Designing a minibinder for an Acidiphilium decarboxylase

The target is 2-oxo-4-hydroxy-4-carboxy-5-ureidoimidazoline decarboxylase from Acidiphilium: MNAAQTEADALIDRLNRMNRADFIDTLADIYEHSPWVAEQAASLRPFETTEAMAATMQTIVHRASAETQMELLRAHPELGRGGNLTTHSNSEQRYAGFDRLTPDIAETLAALNRAYRAKFGFPFIVAVRGQKDSLAIIAQIERRLANDPDTEAATAIDEVGKIARFRLDRLSQPER

The 70-residue binder starts as: MKFSFEKDREFFEKLYKRLFKKLLNEEAEVSEDEIIAFVGLQRFLAKGKPPETEEAREKLFKAIEAVAKQ

Predicted structure:
Amino acid sequence: MNAAQTEADALIDRLNRMNRADFIDTLADIYEHSPWVAEQAASLRPFETTEAMAATMQTIVHRASAETQMELLRAHPELGRGGNLTTHSNSEQRYAGFDRLTPDIAETLAALNRAYRAKFGFPFIVAVRGQKDSLAIIAQIERRLANDPDTEAATAIDEVGKIARFRLDRLSQPER
Amino acid sequence: MKFSFEKDREFFEKLYKRLFKKLLNEEAEVSEDEIIAFVGLQRFLAKGKPPETEEAREKLFKAIEAVAKQ
Repeated sequence: MNAAQTEADALIDRLNRMNRADFIDTLADIYEHSPWVAEQAASLRPFETTEAMAATMQTIVHRASAETQMELLRAHPELGRGGNLTTHSNSEQRYAGFDRLTPDIAETLAALNRAYRAKFGFPFIVAVRGQKDSLAIIAQIERRLANDPDTEAATAIDEVGKIARFRLDRLSQPER
Repeated sequence: MKFSFEKDREFFEKLYKRLFKKLLNEEAEVSEDEIIAFVGLQRFLAKGKPPETEEAREKLFKAIEAVAKQ
């Protein structure tokens, strides 16, 4: 048994033993501003594993009404300008046509975020651990802007699930 | 109105720049046709990816025509 599995086993044992209020408080931020997911998961305890709980929470989200899912999506902050947007110097080696159409990366990200919100009705959501490369973010927005609204809502819900899983994994690692 | 990616490139670049500036204005109302035009033009002009199907091409050109009448 490795250290990661031991920490996950300890976490799920603690979550199963908590009173309802403590369980909900502990998991309230797993889904952005959506403690109702934790509220429903509390009623489904005990869970055998953290994986089973994560899958149950994602199922709760999938079974929610379209309006509730949209509220979840809209609760997320917009992926904004990063502090590294000043790295467009020596930019001739980047997507050349892209730089010719815009004066800098920050404005391109702002325009794409605006187009995304206007098309889909929620901010762009992507599950990236420590990803702060604005060019990678721009490429993702460009690809997903081509999706129809129903496809993109489903994609965004999947990204929310990945974010939730990252947050659950962080809970199993004390002091991180 | 009939468009050609080869013959109308300069027109498409001007339209794309107009839409880009409009999107930067948080107070502007942006129509569905403007979004369709912006996304399609961005893919074509920035990525060299014109629409892959006749249906996507017609949808883009219809949106461009509607925006051009404004």

The site runs from a target loop around F98 and L101 along a helical stretch from E107 to K119, and takes in E142 and L145 nearby. The binder meets it with two helices and their connecting loop. Every structure and outcome here is a prediction from modeled complexes, not a measurement. Each step changes the parent sequence, the best design so far, and is compared with it.

Q: What does E to L at position 26, in the binder's loop, do?

A: It ranks worse. Binder E26 forms a salt bridge with target R117, which leucine cannot do. That loss may matter, though the variant has no reliable pose to confirm it.

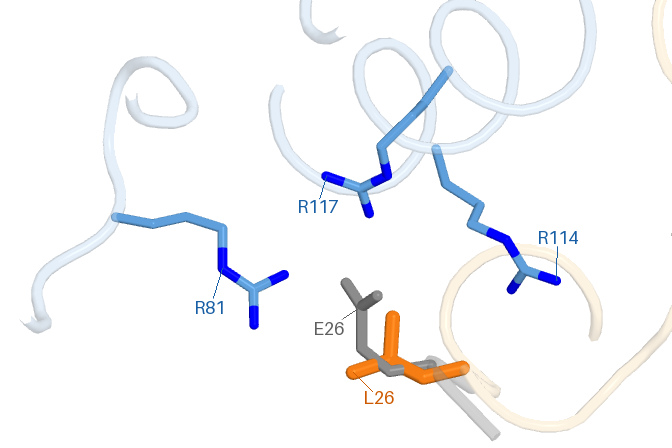
E to L at position 26 near target R81, R114 and R117, with the old side chain gray, the new one orange and target residues blue. Only one of the repeated predictions is pictured each time, with dashes for its possible hydrogen bonds; only those that persist from model to model count as bonds in the text.

Q: How about F to K at position 38, in the second helix?

A: The replacement is predicted to be very damaging. Binder F38 rests against target L112 and A115. The variant's placement is uncertain, but a charge probably suits this nonpolar patch poorly.

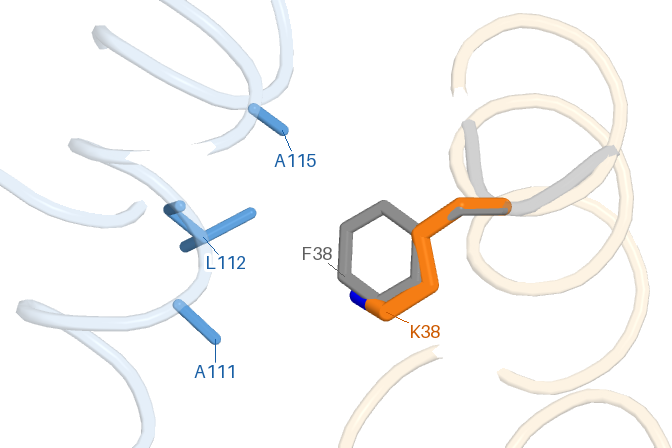
F to K at position 38, overlaid on the parent's pose, with target A111, L112 and A115.

Q: What if Y to D at position 16 comes with F to A at 20, E to A at 26 and F to A at 38?

A: Together they rank far worse, and no dependable complex emerges. The binder gives up rings that touch target L101, E107, T108, A111, L112 and A115, along with the bridge to R117. No single replacement can be blamed.

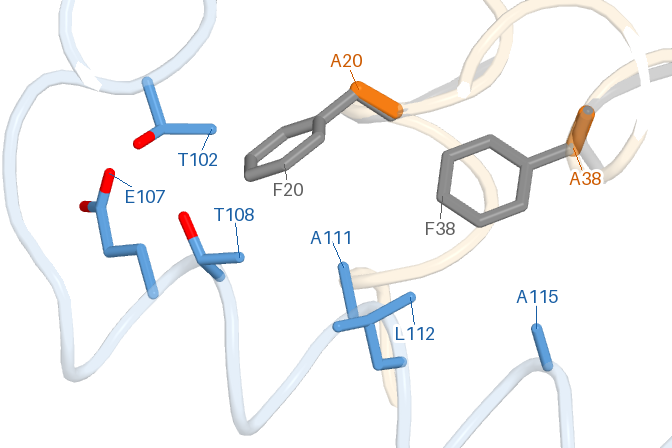
F to A at positions 20 and 38, overlaid on the parent's pose, with target T108, A111, L112 and A115.

Q: How does I to Q at position 35, in the second helix, fare?

A: Far worse than the parent sequence. Binder I35 lies against target A118 and K119, and lysine's long carbon chain can serve as a greasy surface. A polar amide may fit less well, although its position is unresolved.

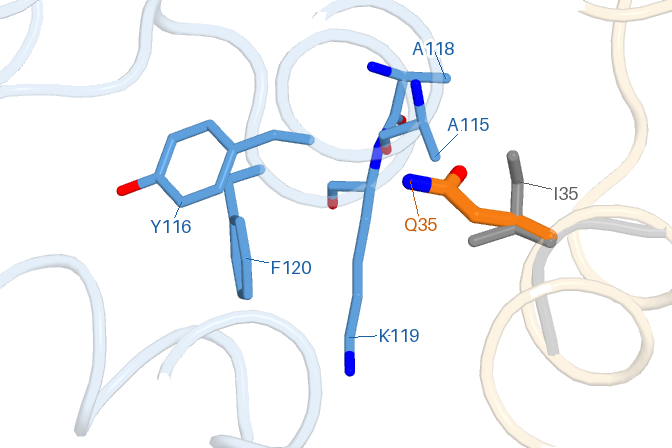
I to Q at position 35, overlaid on the parent's pose, with target A115, A118 and K119.

Q: What comes of E to W at position 13, E to R at 26, V to M at 39 and K to Y at 47?

A: The set is predicted to be highly damaging, and its binding geometry is unclear. Binder E13 has no stable contact to lose, but V39 touches target L145, while E26 and K47 pair with target R117 and E142. Removing both charge pairs is one possible cause.

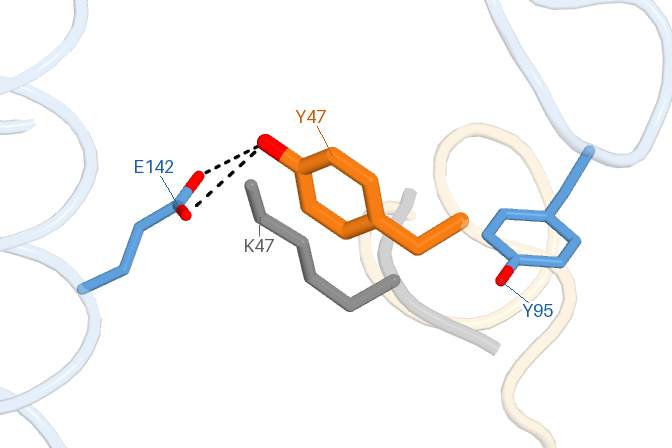
K to Y at position 47, with target Y95 and E142.

Q: And K to S at position 47, in the second helix, alone?

A: This ranks worse. Serine is too short and lacks the charge to replace the binder's salt bridge to target E142, a plausible explanation given no trustworthy pose.

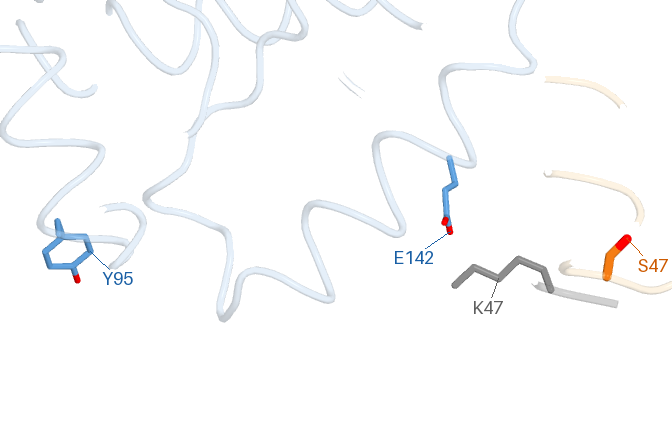
K to S at position 47, with target Y95 and E142.

Q: What happens with F to Y at position 38?

A: The prediction is severe damage, with no settled placement. Only a hydroxyl is added to the ring that meets target L112 and A115. As with lysine, the patch seems to resist a polar group, and space may also be tight.

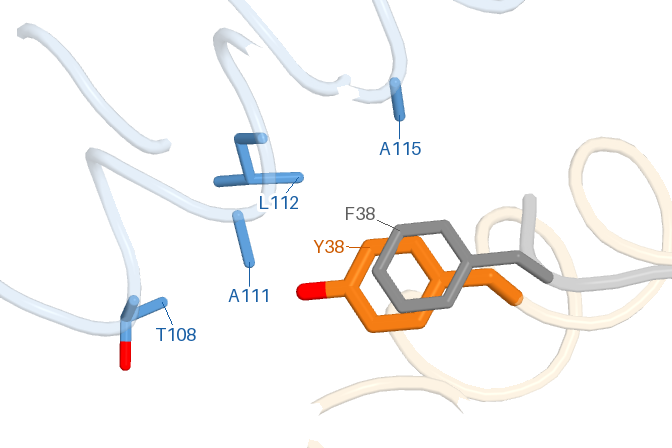
F to Y at position 38, with target T108, A111, L112 and A115.

Q: What about L to Y at position 24, at the end of the first helix?

A: It ranks far worse. Binder L24 fits against target E107, A110 and A111. A large ring may crowd this helix surface, though the model cannot place the variant with confidence.

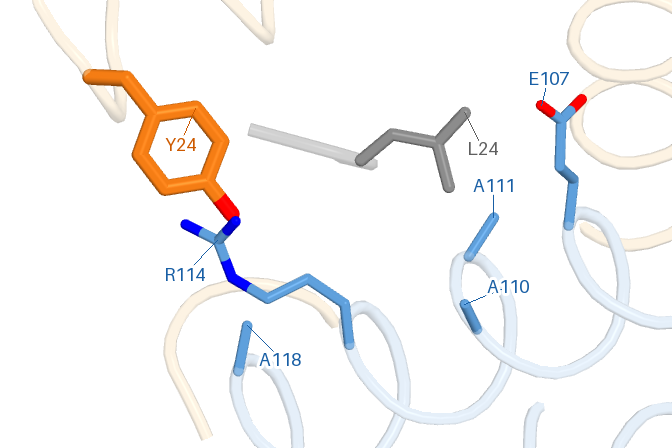
L to Y at position 24, overlaid on the parent's pose, with target E107, A110 and A111.

Q: How does F to V at position 20, in the first helix, compare?

A: It is predicted to be advantageous and becomes the parent sequence. Binder F20 touches target E107, T108 and A111, whereas valine reaches only E107. Elsewhere, binder Y16 gains target P103, F38 gains A111 and E26 bridges to R114, while binder L23 loses its backbone hydrogen bond to R114. The benefit may come from this resettling, since the local contacts do not explain it.

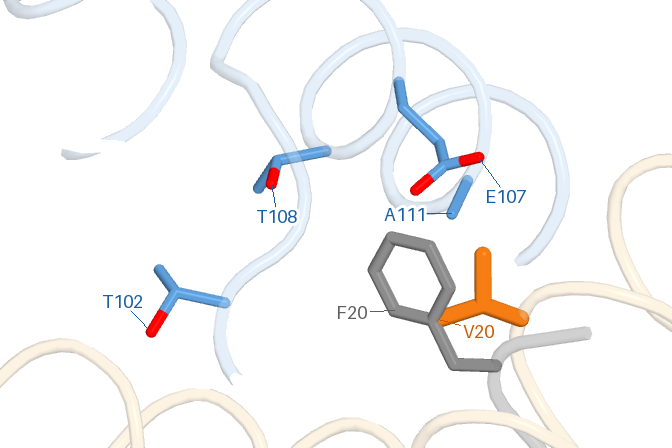
F to V at position 20, with target E107, T108 and A111.

Q: What does V to Y at position 30, in the loop, bring?

A: A far worse ranking and no credible pose. Binder V30 only grazes target R114 and A118. Tyrosine might crowd them or disturb the loop, but such faint contacts leave the cause open.

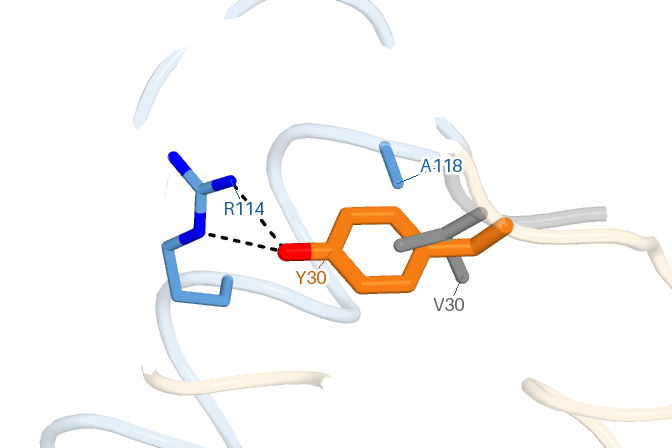
V to Y at position 30, with target R114 and A118.

Q: What follows from L to A at position 23, in the first helix?

A: Heavy damage is predicted. Binder L23 covers target A111, R114 and A115, and a methyl group presumably leaves a gap there. The variant's own contacts remain uncertain.

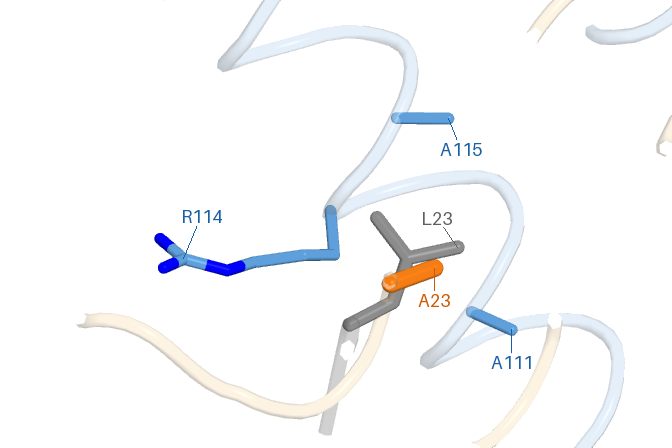
L to A at position 23, with target A111, R114 and A115.

Q: What about E to D at position 34, I to A at 36, Q to R at 42 and A to V at 46, all in the second helix?

A: The combination ranks better and is carried forward. Binder Q42 touches target T108 and hydrogen-bonds to E142; arginine instead lies against E142 and forms a salt bridge. The other replaced positions have no lasting target contact before or after. Binder V30 also gains target A118, and Y16 loses P103. The charge pair is an appealing explanation, but it is not tested alone.

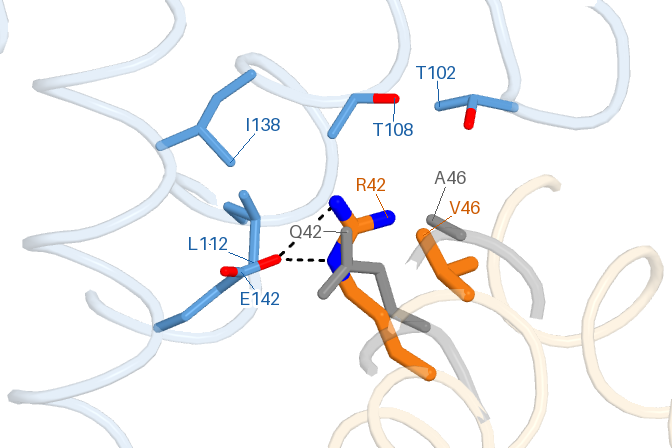
Q to R at position 42 and A to V at 46, with target T102, T108 and E142.

Q: How do V to H at position 20, L to Q at 24, I to Y at 35 and V to M at 39 fare together?

A: They rank far worse, with no convincing complex. The original side chains meet target E107, A110, A118, K119 and L145. Added polarity and bulk could both disrupt that fit, and their effects cannot be separated.

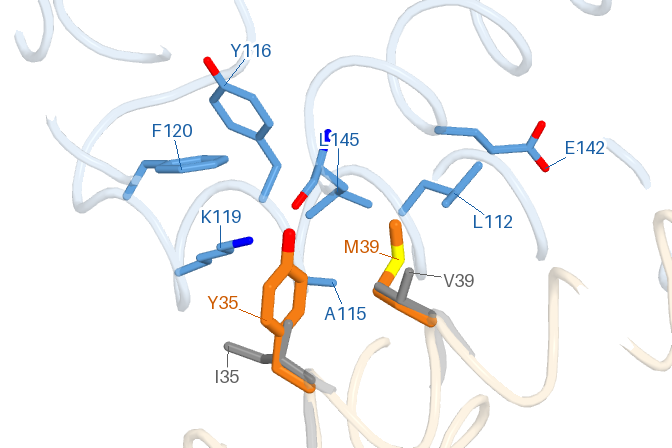
I to Y at position 35 and V to M at 39, overlaid on the parent's pose, with target A115, K119 and L145.

Q: What does V to F at position 20 do now?

A: The reversal is predicted to be advantageous, giving a new parent sequence. Where valine meets only target E107, the ring spans T102, E107, T108 and A111. Binder E13 and Y16 gain target L101 and R42 bridges to D99, while E26 loses R114 and F38 loses A111. Valine ranked better earlier, so the preference here appears to depend on the changes in the second helix.

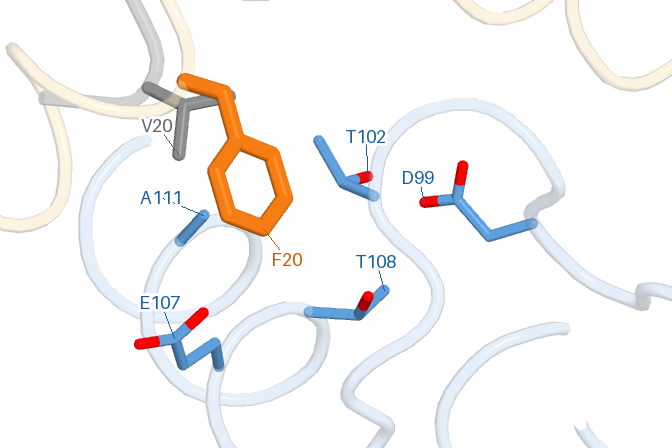
V to F at position 20, with target T102, E107, T108 and A111.

Q: And F to Y at position 20?

A: It ranks worse. Tyrosine keeps target E107, T108 and A111 and adds a hydrogen bond to the T108 backbone, but loses T102. The new bond may not repay the cost of removing water from the hydroxyl.

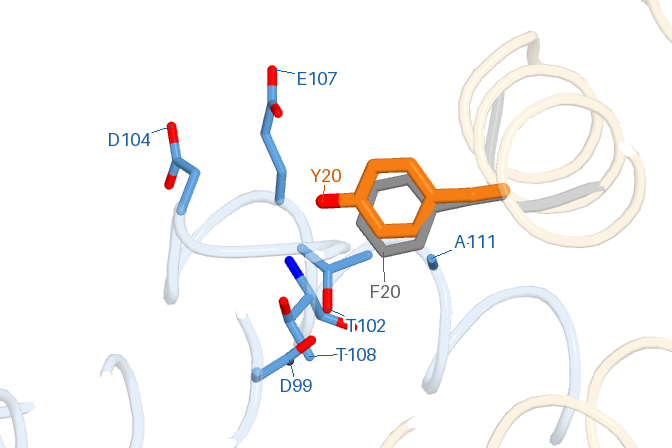
F to Y at position 20, with target T102, E107, T108 and A111.

Q: What is the effect of Y to M at position 16, in the first helix?

A: The replacement is predicted to be damaging. Binder Y16 leans on target L101, while methionine just brushes T102. The binder gains salt bridges to target R100 and R114 and a contact from I35 to A115, but its F38 loses A115, R42 loses D99 and K47 no longer rests against E142. The ring may help hold the wider interface in position.

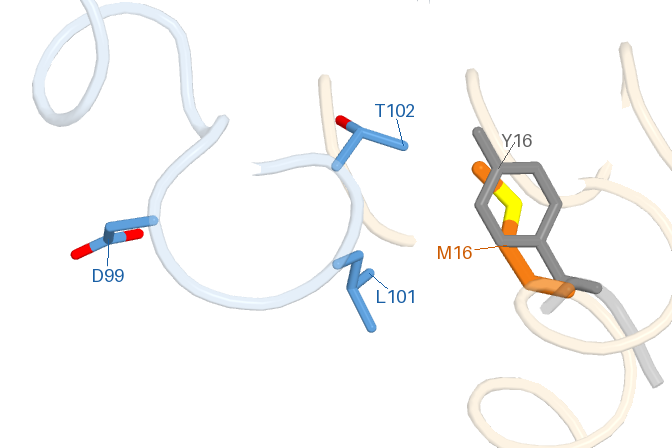
Y to M at position 16, with target D99, L101 and T102.

Q: What results from F to I at position 20, L to S at 24, E to K at 29 and V to I at 30?

A: This step ranks far worse. Binder I20 keeps only target E107, and S24 scarcely reaches the surface leucine covered. Position 29 stays clear of the target, and 30 shifts from target A118 to R114. The binder also loses packing on target L101 and K119, and its E26 pairs with target R81 but approaches the like-charged E78. Thinner packing probably contributes, though no replacement is isolated.

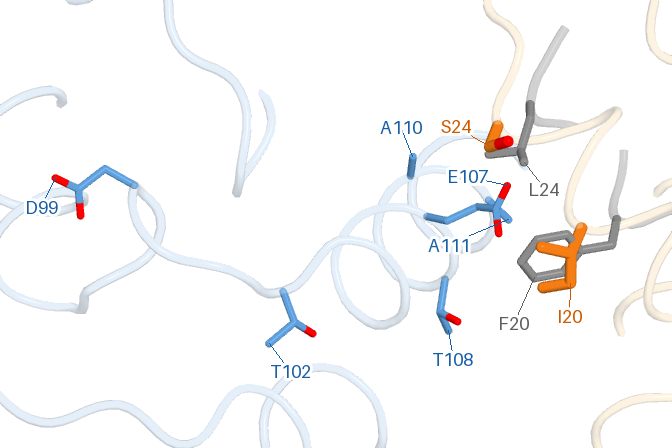
F to I at position 20 and L to S at 24, with target E107, T108, A110 and A111.

The best design is the parent sequence produced by V to F at position 20: MKFSFEKDREFFEKLYKRLFKKLLNEEAEVSEDDIAAFVGLRRFLVKGKPPETEEAREKLFKAIEAVAKQ

It ranks far better than the start and has a confidently predicted interface. Its only net changes are E to D at position 34, I to A at 36, Q to R at 42 and A to V at 46. In this complex, binder V46 touches target F98 and D99.

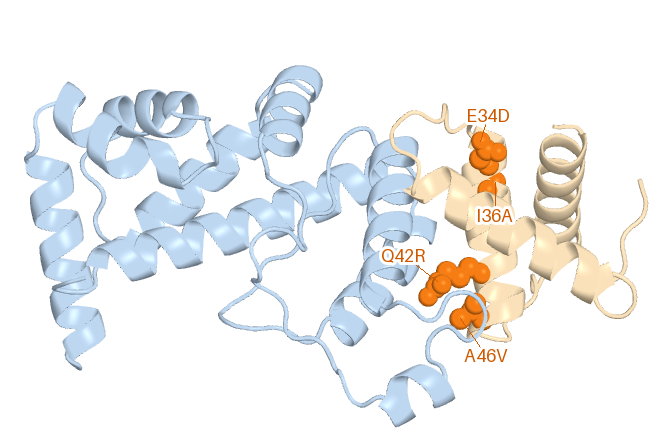
The whole final complex, with the target pale blue, the binder pale orange and side chains that differ from the start as orange spheres.

What this target wants, as far as the predictions go, is close nonpolar packing along its helix from E107 to K119. They favor binder leucines at 23 and 24, isoleucine at 35, phenylalanine at 38 and, with the revised second helix, phenylalanine at 20. They also favor binder Y16 against target L101 and a compact valine at 30.

Around that core, the predictions favor binder K47 beside target E142 and keeping binder E26, although its partner varies and it has no steady contact in the final complex. Binder R42 bridges target D99 and E142, but is supported only as part of a group. The changes to avoid are hydroxyls on the rings at 20 and 38, charge at 38, an amide at 35, bulky rings at 24 and 30, and trimming 23 to alanine.